The target is Cas5, a type I-B CRISPR-associated protein from Clostridia, and the sequence here may cover just one domain. The site is a patch of strands and loops toward its C-terminal end.

Target sequence: MYNIDRLILFDIKGPMAHFRKYYTNSSSLSYAFPPRTAIMGIIAGMLGYERDSYYDLLSSKNCHIGISIINSIRSIYKTVNYISVISKNDVNGINGHTQIPLEIIVPNDLKINNLCYRIYFWHQNKEVMDDIEKRLAEKDFVYPIYLGLTEFIANVSNYHVFNKGEIREKTSKDYVKISSVCNLDNVEEFGLSFKTENTNLQYVKEIMPLDFTKERESMISAYFLYEKNQGFQNIKLKSPYIELEYKGNIENITFMEA

Starting nanobody: QVQLAETGGGLVQPGGARTLSCAASESVSSLEEMGWYRQAPGKPRELVAEIRRNGDITYGDSLKGRFTISRDNAANTVNLQMNNLAPEDTALYYCNAIDESRGKLTKYWGQGTQVTVSS

Co-folded model of the target and the binder:
């Protein structure tokens, strides 16, 4: 039961992204979309919150964040050099030098120039909601928005605010067409349907950062379920979903929190 | 394009009953969802009832167990049985449907049929 009376939608767009995988030994791999912790950072940057000041404010207990992958995505790899820290046994036989490809996320469709991630945001504090609405409407952000690396500047577009009449919390015992990335904790066992005519699909289950601990740099993680190409998944849910009417169409979403 | 045609409106006495019916154009497969909304003068449109293809039903908060929705998936029709009608049920009743095509969900609306409860 979300009891949401207002929900903010905005798209972040850019030609390339690199969302560094936090818990791996290699900085060369990227998540396919910004994890919740990265989205918290983007929102904090818009509002001018200082580093390490927003972990509780934008945590799962105070707000809801959802994300949809609007444009089909793929990976490319750019070779980079770095020196890895290896065991002393490895040093004896190796120059201590490793080349690892940097994974960069790009649009999969040749006709599409930009990645497009649609972010849905609600905060229990109305002043936070009012501030982010004003900044989105005026494009008045305290810090620039990036798709991971600072070389990957993002533009914000398609700002919209859903009011209570446009937001419906629904439940179902059957498969629902869900536009957003799904927290696996909200999905029934064997709750993903593969029944589709589209054969160019890539379903992924991946562990990703969800929240920070309050006073620490440690991260809380969750498993997420998403598809890279068609912009939706057919999911049996344990929990409610949010039905949104947007530009004459229905978008059904779940938030990244369990 | 899905087209929706409502029938069954009209004048009814308090305590009376009425069945609204809505038919979708034959040009589409079975719809994901069909339902009814209503709008009284000067008030926002509100959900009355909706029914999914699988039979799952949702009733609006203003319902007091007096309304029953049903559908025929093969015919793409939805019916709203309204019992024990009261003056506050006076409204323009809209049929709606959600069609799924190529992964996209689109909502369609009928023109509405008036129900007037008057003593």
């Amino acid at each position: 039961m979300y009891n949401i009376d207002r929900l903010i939608l905005f798209d972040i767009k850019g030609p390339m992204a690199h969302f560094r995988k936090y818990y791996t030994n290699s900085s060369s791999l990227s998540y396919a979309f910004p994890p919740r912790t990265a989205i918290m950072g983007i929102i904090a940057g818009m509002l001018g919150y200082e580093r390490d000041s927003y972990y509780d404010l934008l945590s799962s207990k105070n707000c809801h964040i959802g994300i949809s992958i609007i444009n089909s995505i793929r990976s490319i790899y750019k070779t980079v050099n770095y020196i890895s820290v290896i065991s002393k046994n490895d040093v004896n036989g190796i120059n201590g030098h490793t080349q690892i490809p940097l994974e960069i996320i790009v649009p999969n469709d040749l006709k599409i120039n930009n990645l497009c991630y649609r972010i849905y945001f609600w905060h229990q504090n109305k002043e936070v909601m009012d501030d982010i609405e004003k900044r989105l409407a005026e494009k008045d952000f305290v810090y620039p928005i990036y798709l991971g690396l600072t070389e990957f500047i993002a533009n914000v577009s398609n700002y919209h605010v859903f009011n209570k009449g446009e937001i419906r919390e629904k439940t179902s015992k059957d498969y629902v067409k869900i536009s957003s990335v799904c927290n696996l904790d909200n999905v029934e066992e064997f709750g993903l349907s593969f029944k589709t005519e589209n054969t160019n699909l890539q379903y992924v289950k991946e562990i990703m950062p969800l929240d920070f601990t309050k006073e620490r740099e440690s991260m809380i993680s969750a498993y997420f379920l998403y598809e890279k190409n068609q912009g939706f998944q057919n999911i049996k849910l344990k929990s409610p979903y949010i039905e949104l009417e947007y530009k004459g169409n229905i978008e059904n979403i779940t938030f990244m929190e369990a | 394009q899905v087209q929706l045609a409502e029938t069954g409106g009209g004048l009814v006495q308090p305590g009376g009953a009425r069945t609204l019916s809505c038919a979708a154009s034959e040009s589409v497969s079975s719809l994901e969802e069909m339902g009814w909304y209503r709008q009284a003068p000067g008030k926002p449109r509100e959900l009355v009832a909706e029914i999914r293809r699988n039979g799952d039903i949702t009733y609006g908060d203003s319902l007091k167990g007096r309304f029953t929705i049903s559908r025929d998936n093969a015919a793409n029709t939805v019916n709203l049985q309204m019992n024990n009608l009261a003056p506050e049920d006076t409204a323009l009743y809209y049929c709606n449907a959600i069609d799924e095509s190529r992964g996209k969900l689109t909502k369609y609306w009928g023109q509405g049929t008036q129900v007037t409860v008057s003593s």

Numbering runs sequentially along each chain, without an antibody scheme. All structures and binding effects are computed rather than measured, so they may be mistaken. Each round is compared with the parent sequence, meaning the best design so far.

Round 1 pairs Glu50Trp with Asp56Glu in the nanobody's CDR2, and is predicted to destabilize the complex. In the parent, Glu50 forms salt bridges with target Arg168 and Lys170, while Asp56 only grazes target Lys173. Tryptophan cannot replace that charge pairing, a plausible cause, though the variant has no reliable pose to inspect.

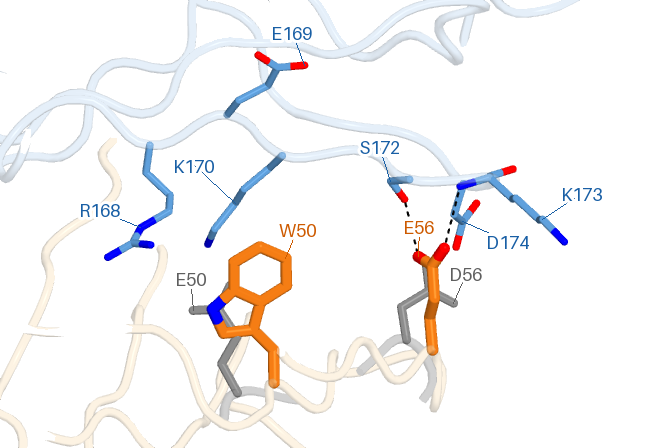
Glu50Trp and Asp56Glu near target Arg168, Lys170 and Lys173, with old side chains gray, new ones orange and target residues blue. Dashes in these pictures mark polar contacts in a single prediction; the text follows the consensus of the predictions, so the two can differ.

Round 2 tries Ile98Lys in CDR3, for a large predicted loss. Binder Ile98 rests against target Ile250, and the lysine variant cannot be placed with confidence. Putting a charge into a hydrophobic contact is probably costly.

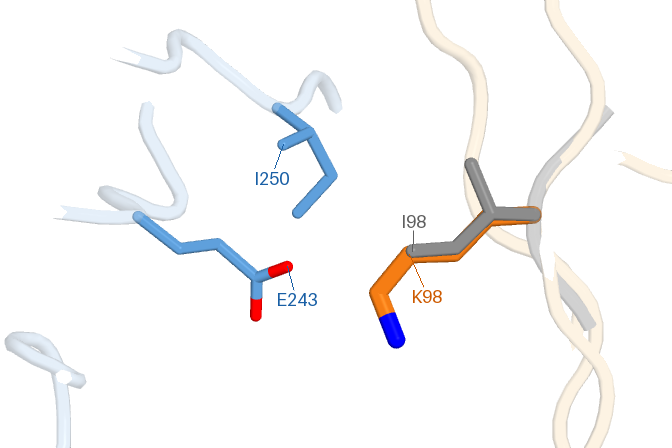
Ile98Lys laid onto the parent's pose, beside target Glu243 and Ile250.

With Gly103Asp and Leu105Glu in CDR3, round 3 scores far below the parent. Gly103 only brushes target Lys177 and Phe232, but Leu105 lies against target Lys177 and Ile250 and makes a backbone hydrogen bond with the latter. Replacing that leucine with an acid is the likelier problem, but the changes come together and yield no dependable pose.

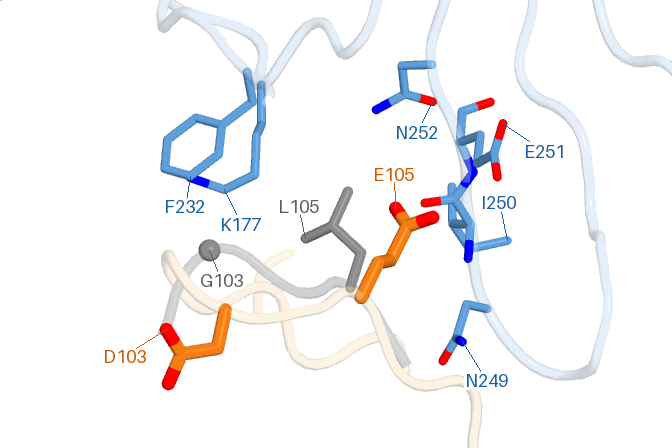
Gly103Asp and Leu105Glu laid onto the parent's pose, near target Lys177, Phe232 and Ile250.

Round 4 combines Glu50Val and Asp56Glu, giving a predicted loss. Again the binding mode is uncertain. Small valine and bulky tryptophan both lack the charge that pairs with target Arg168 and Lys170, though the shared Asp56Glu clouds that reading.

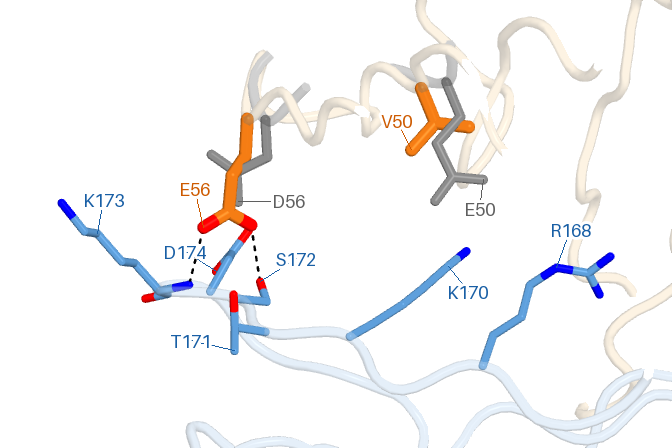
Glu50Val and Asp56Glu near target Arg168, Lys170 and Lys173.

Arg52Pro in CDR2, round 5, is predicted to destabilize the complex. Arg52 has only marginal contact with target Ser172 and Tyr241, so lost contacts explain little. Proline may distort the loop, but no trustworthy pose emerges to check this.

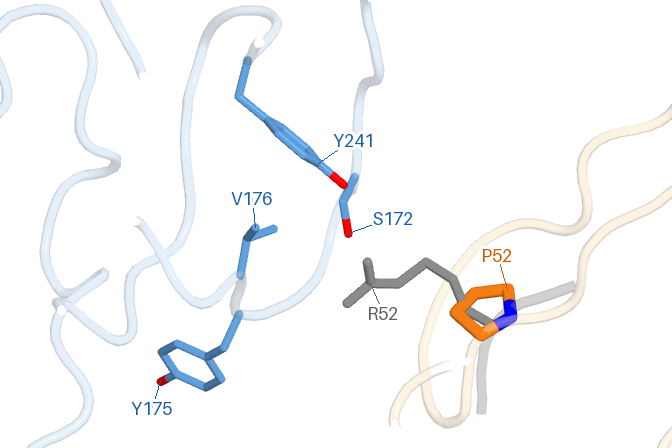
Arg52Pro near target Ser172 and Tyr241.

Round 6 makes Arg53Tyr and Asn54Ser in CDR2, and the result is a predicted gain. Neither residue at 53 holds a steady contact here. Asn54 hydrogen-bonds to target Asp174, whereas serine nestles against it, and binder Asp56 picks up a hydrogen bond to target Ser172. The smaller residue may let the loop settle closer, but either change could be responsible. Both enter the parent sequence.

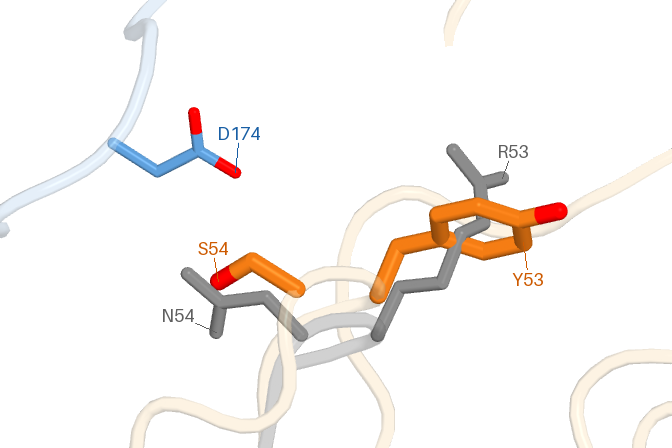
Arg53Tyr and Asn54Ser with target Asp174.

In round 7, Lys107Arg in CDR3 is predicted to stabilize the complex. Both side chains touch target Ile250 and sit near the like-charged Arg168, but the salt bridge moves from target Glu245 to Glu243. Binder Glu100 and Leu105 also gain contact with target Phe232, and CDR1's Glu32 with target Lys177, suggesting a snugger overall fit. Arg107 is kept.

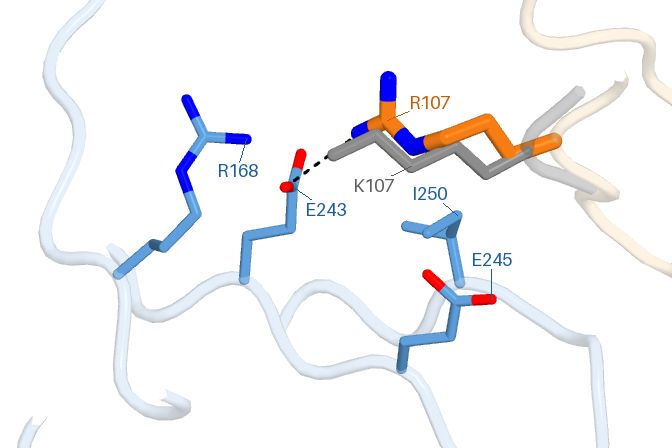
Lys107Arg among target Arg168, Glu243, Glu245 and Ile250.

Round 8, Asp56Glu with Glu100Phe, scores above the parent. The longer Glu56 keeps the hydrogen bond to target Ser172, presses against that residue and reaches the backbone of Lys173. In CDR3, Phe100 gives up a salt bridge with target Lys177, but still lies against Lys177 and Phe232 and adds Glu197. An aromatic ring can suit both another ring and the hydrocarbon stems of charged residues.

Binder Ser54, Leu105 and Thr106 lose some contact, and the credit cannot be divided between the changes, so both carry forward. Glu56 is evidently tolerated here, which points toward position 50 as the trouble in rounds 1 and 4.

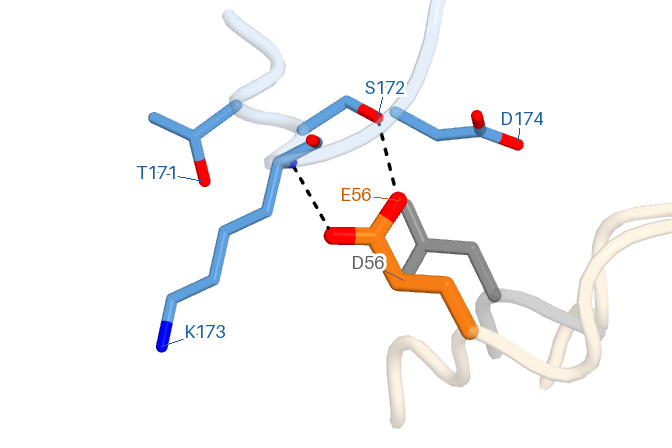
Asp56Glu beside target Ser172 and Lys173.

Asp99His in CDR3 brings a predicted gain in round 9. Neither residue touches the target steadily, and although binder Ser54 regains contact with target Asp174, the contacts do not really explain the result. His99 joins the parent sequence.

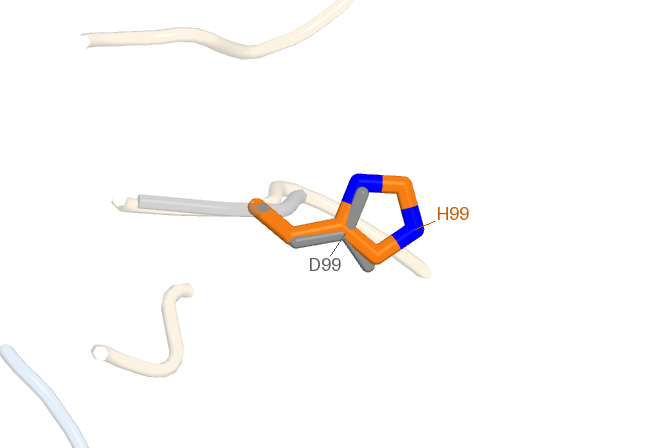
Asp99His, with no target residue close enough to draw.

Round 10 tests Phe100Arg, which scores below the parent. Arginine stays against target Lys177 and hydrogen-bonds to Asn234, but leaves Glu197 and Phe232. Target Lys177 trades its salt bridge with binder Glu32 for a hydrogen bond to the Gly103 backbone. The new polar contacts apparently do not repay what is lost.

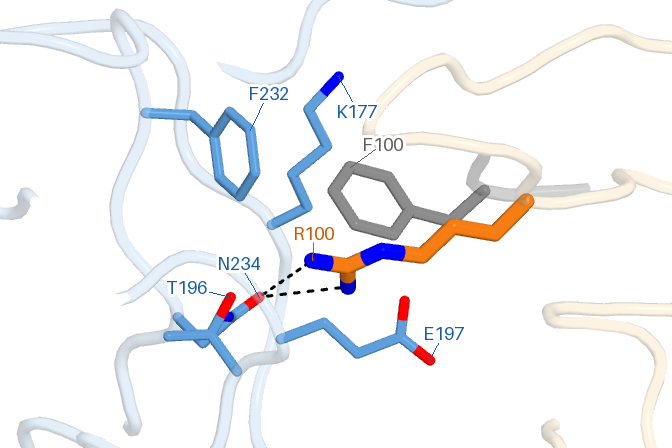
Phe100Arg near target Lys177, Glu197, Phe232 and Asn234.

Ser54Asp, in round 11, is predicted to destabilize the complex substantially. Serine by now hydrogen-bonds to target Asp174, and aspartate puts a like charge there instead. Asp54 bonds to target Ser172, while binder Glu56 loses its hold on Ser172 and Lys173. Repulsion probably rearranges the loop, outweighing new contacts from binder Arg52 and Arg107.

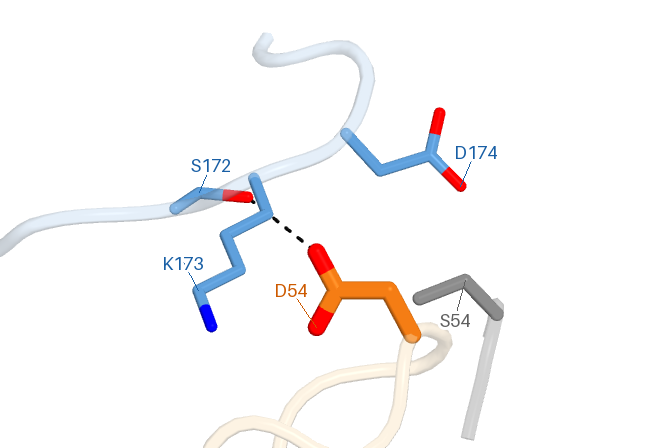
Ser54Asp beside target Ser172, Lys173 and Asp174.

Round 12 applies Phe100Glu and Arg107Lys, and scores about level with the parent, which stays. Glu100 keeps contact with target Lys177, loses Phe232 and sits near the like-charged Glu197. Lys107, however, forms salt bridges with both target Glu243 and Glu245, plus a backbone hydrogen bond with Gly248. The effects may cancel, so arginine's earlier advantage could depend on context.

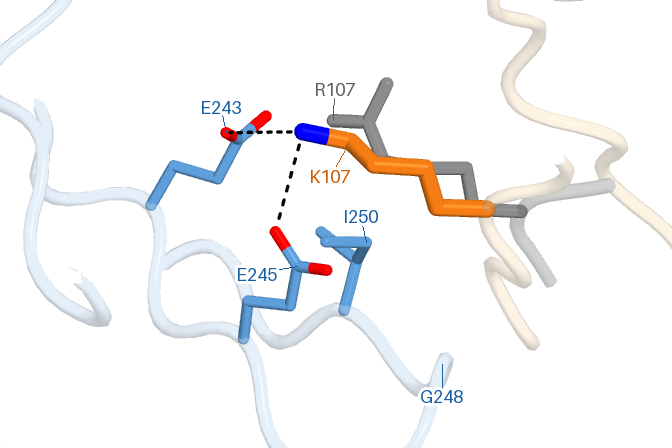
Arg107Lys among target Glu243, Glu245, Gly248 and Ile250.

For Tyr53Ile with Phe100Leu, round 13 returns a predicted loss. In the current parent, Tyr53 hydrogen-bonds to the backbone of target Tyr175, while isoleucine makes no lasting contact. Leu100 retains target Lys177 and Phe232 but not Glu197. Binder Arg52 and Ser54 also lose their hydrogen bonds to target Tyr175 and Asp174, respectively, so either loop could account for the drop.

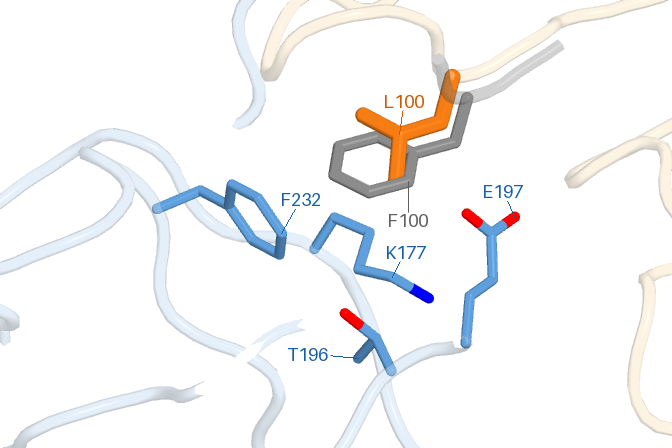
Phe100Leu near target Lys177, Glu197 and Phe232.

Round 14 introduces Leu105Ile, which is predicted to destabilize the complex. Isoleucine preserves the backbone hydrogen bond and packing with target Ile250 but no longer reaches Lys177. Since it branches closer to the backbone than leucine, shape seems to matter here as well as hydrophobicity.

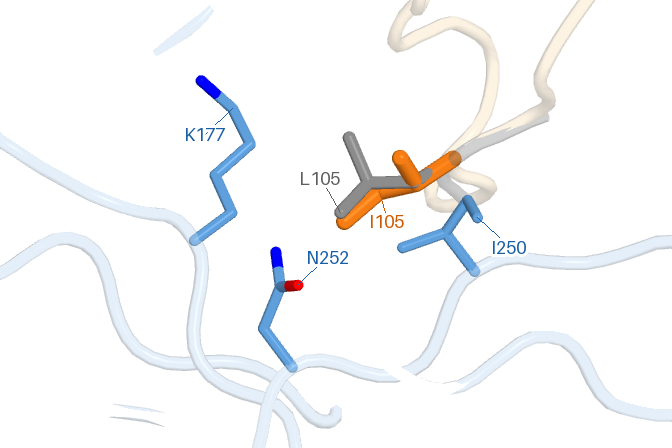
Leu105Ile near target Lys177 and Ile250.

Arg102Asn in CDR3 leaves predicted stability essentially unchanged in round 15, and is not adopted. Arginine only skims target Glu197 and asparagine has no steady partner, so this position seems peripheral.

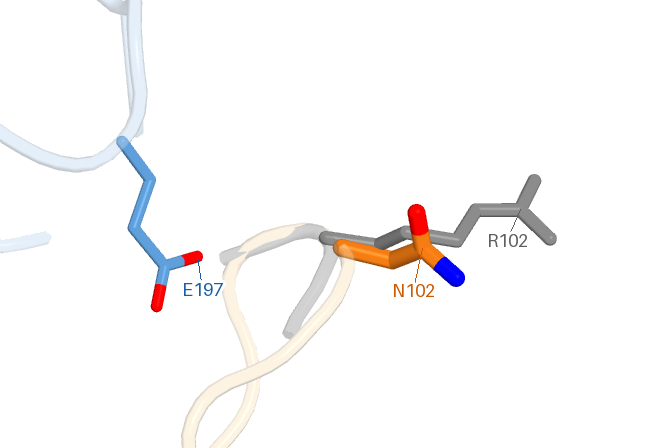
Arg102Asn near target Glu197.

In round 16, Ser54Phe scores far below the parent. The ring lies against target Asp174 and Tyr175 but cannot make serine's hydrogen bond to Asp174. Binder Arg52 and Tyr53 both lose their bonds to the Tyr175 backbone, suggesting that the extra bulk displaces CDR2.

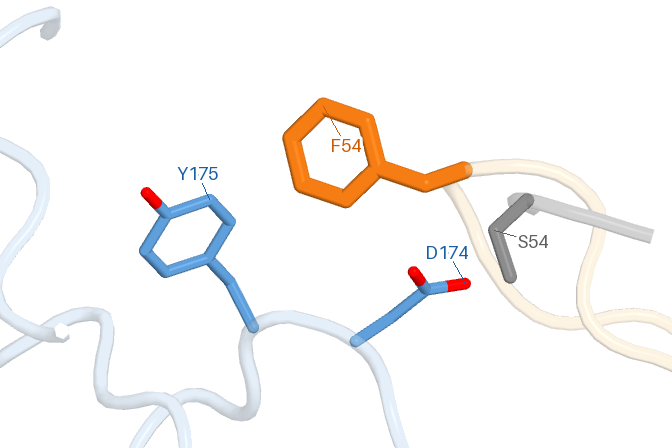
Ser54Phe beside target Asp174 and Tyr175.

The best design is the round 9 parent, carrying Arg53Tyr, Asn54Ser, Asp56Glu, Asp99His, Glu100Phe and Lys107Arg. It scores far above the start, with a confidently predicted interface.

Best sequence: QVQLAETGGGLVQPGGARTLSCAASESVSSLEEMGWYRQAPGKPRELVAEIRYSGEITYGDSLKGRFTISRDNAANTVNLQMNNLAPEDTALYYCNAIHFSRGKLTRYWGQGTQVTVSS

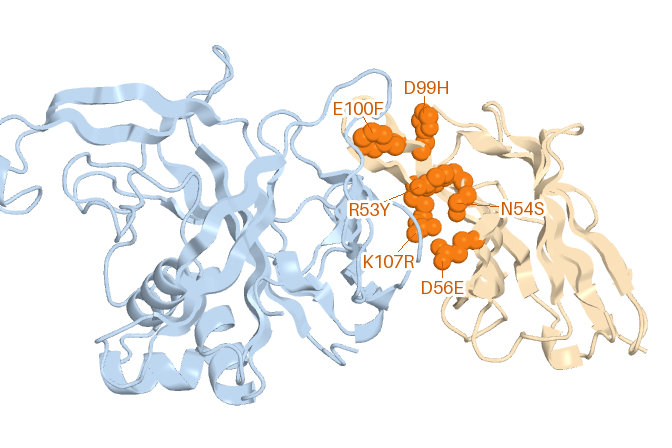
The whole final complex, with the target pale blue, the binder pale orange and side chains that differ from the start as orange spheres.

On the charged part of this site, the predictions favor an acid at binder position 50 facing target Arg168 and Lys170, supported by binder Glu33 and framework Tyr37, while binder Glu32 pairs with target Lys177. Along the target loop from Ser172 to Tyr175, they favor hydrogen bonding from binder Arg52, Tyr53 and Glu56, with a small, neutral, polar residue at 54.

In CDR3, they favor hydrophobic Ile98 and Leu105 against target Ile250, and a basic residue at 107 near target Glu243. Phenylalanine at 100 covers target Lys177, Glu197 and Phe232, though glutamate keeps pace when paired with Lys107, and His99 helps for unclear reasons. The changes they disfavor are removing the acid at 50, proline at 52, an acid or a large ring at 54, lysine at 98, arginine at 100, and isoleucine or probably an acid at 105.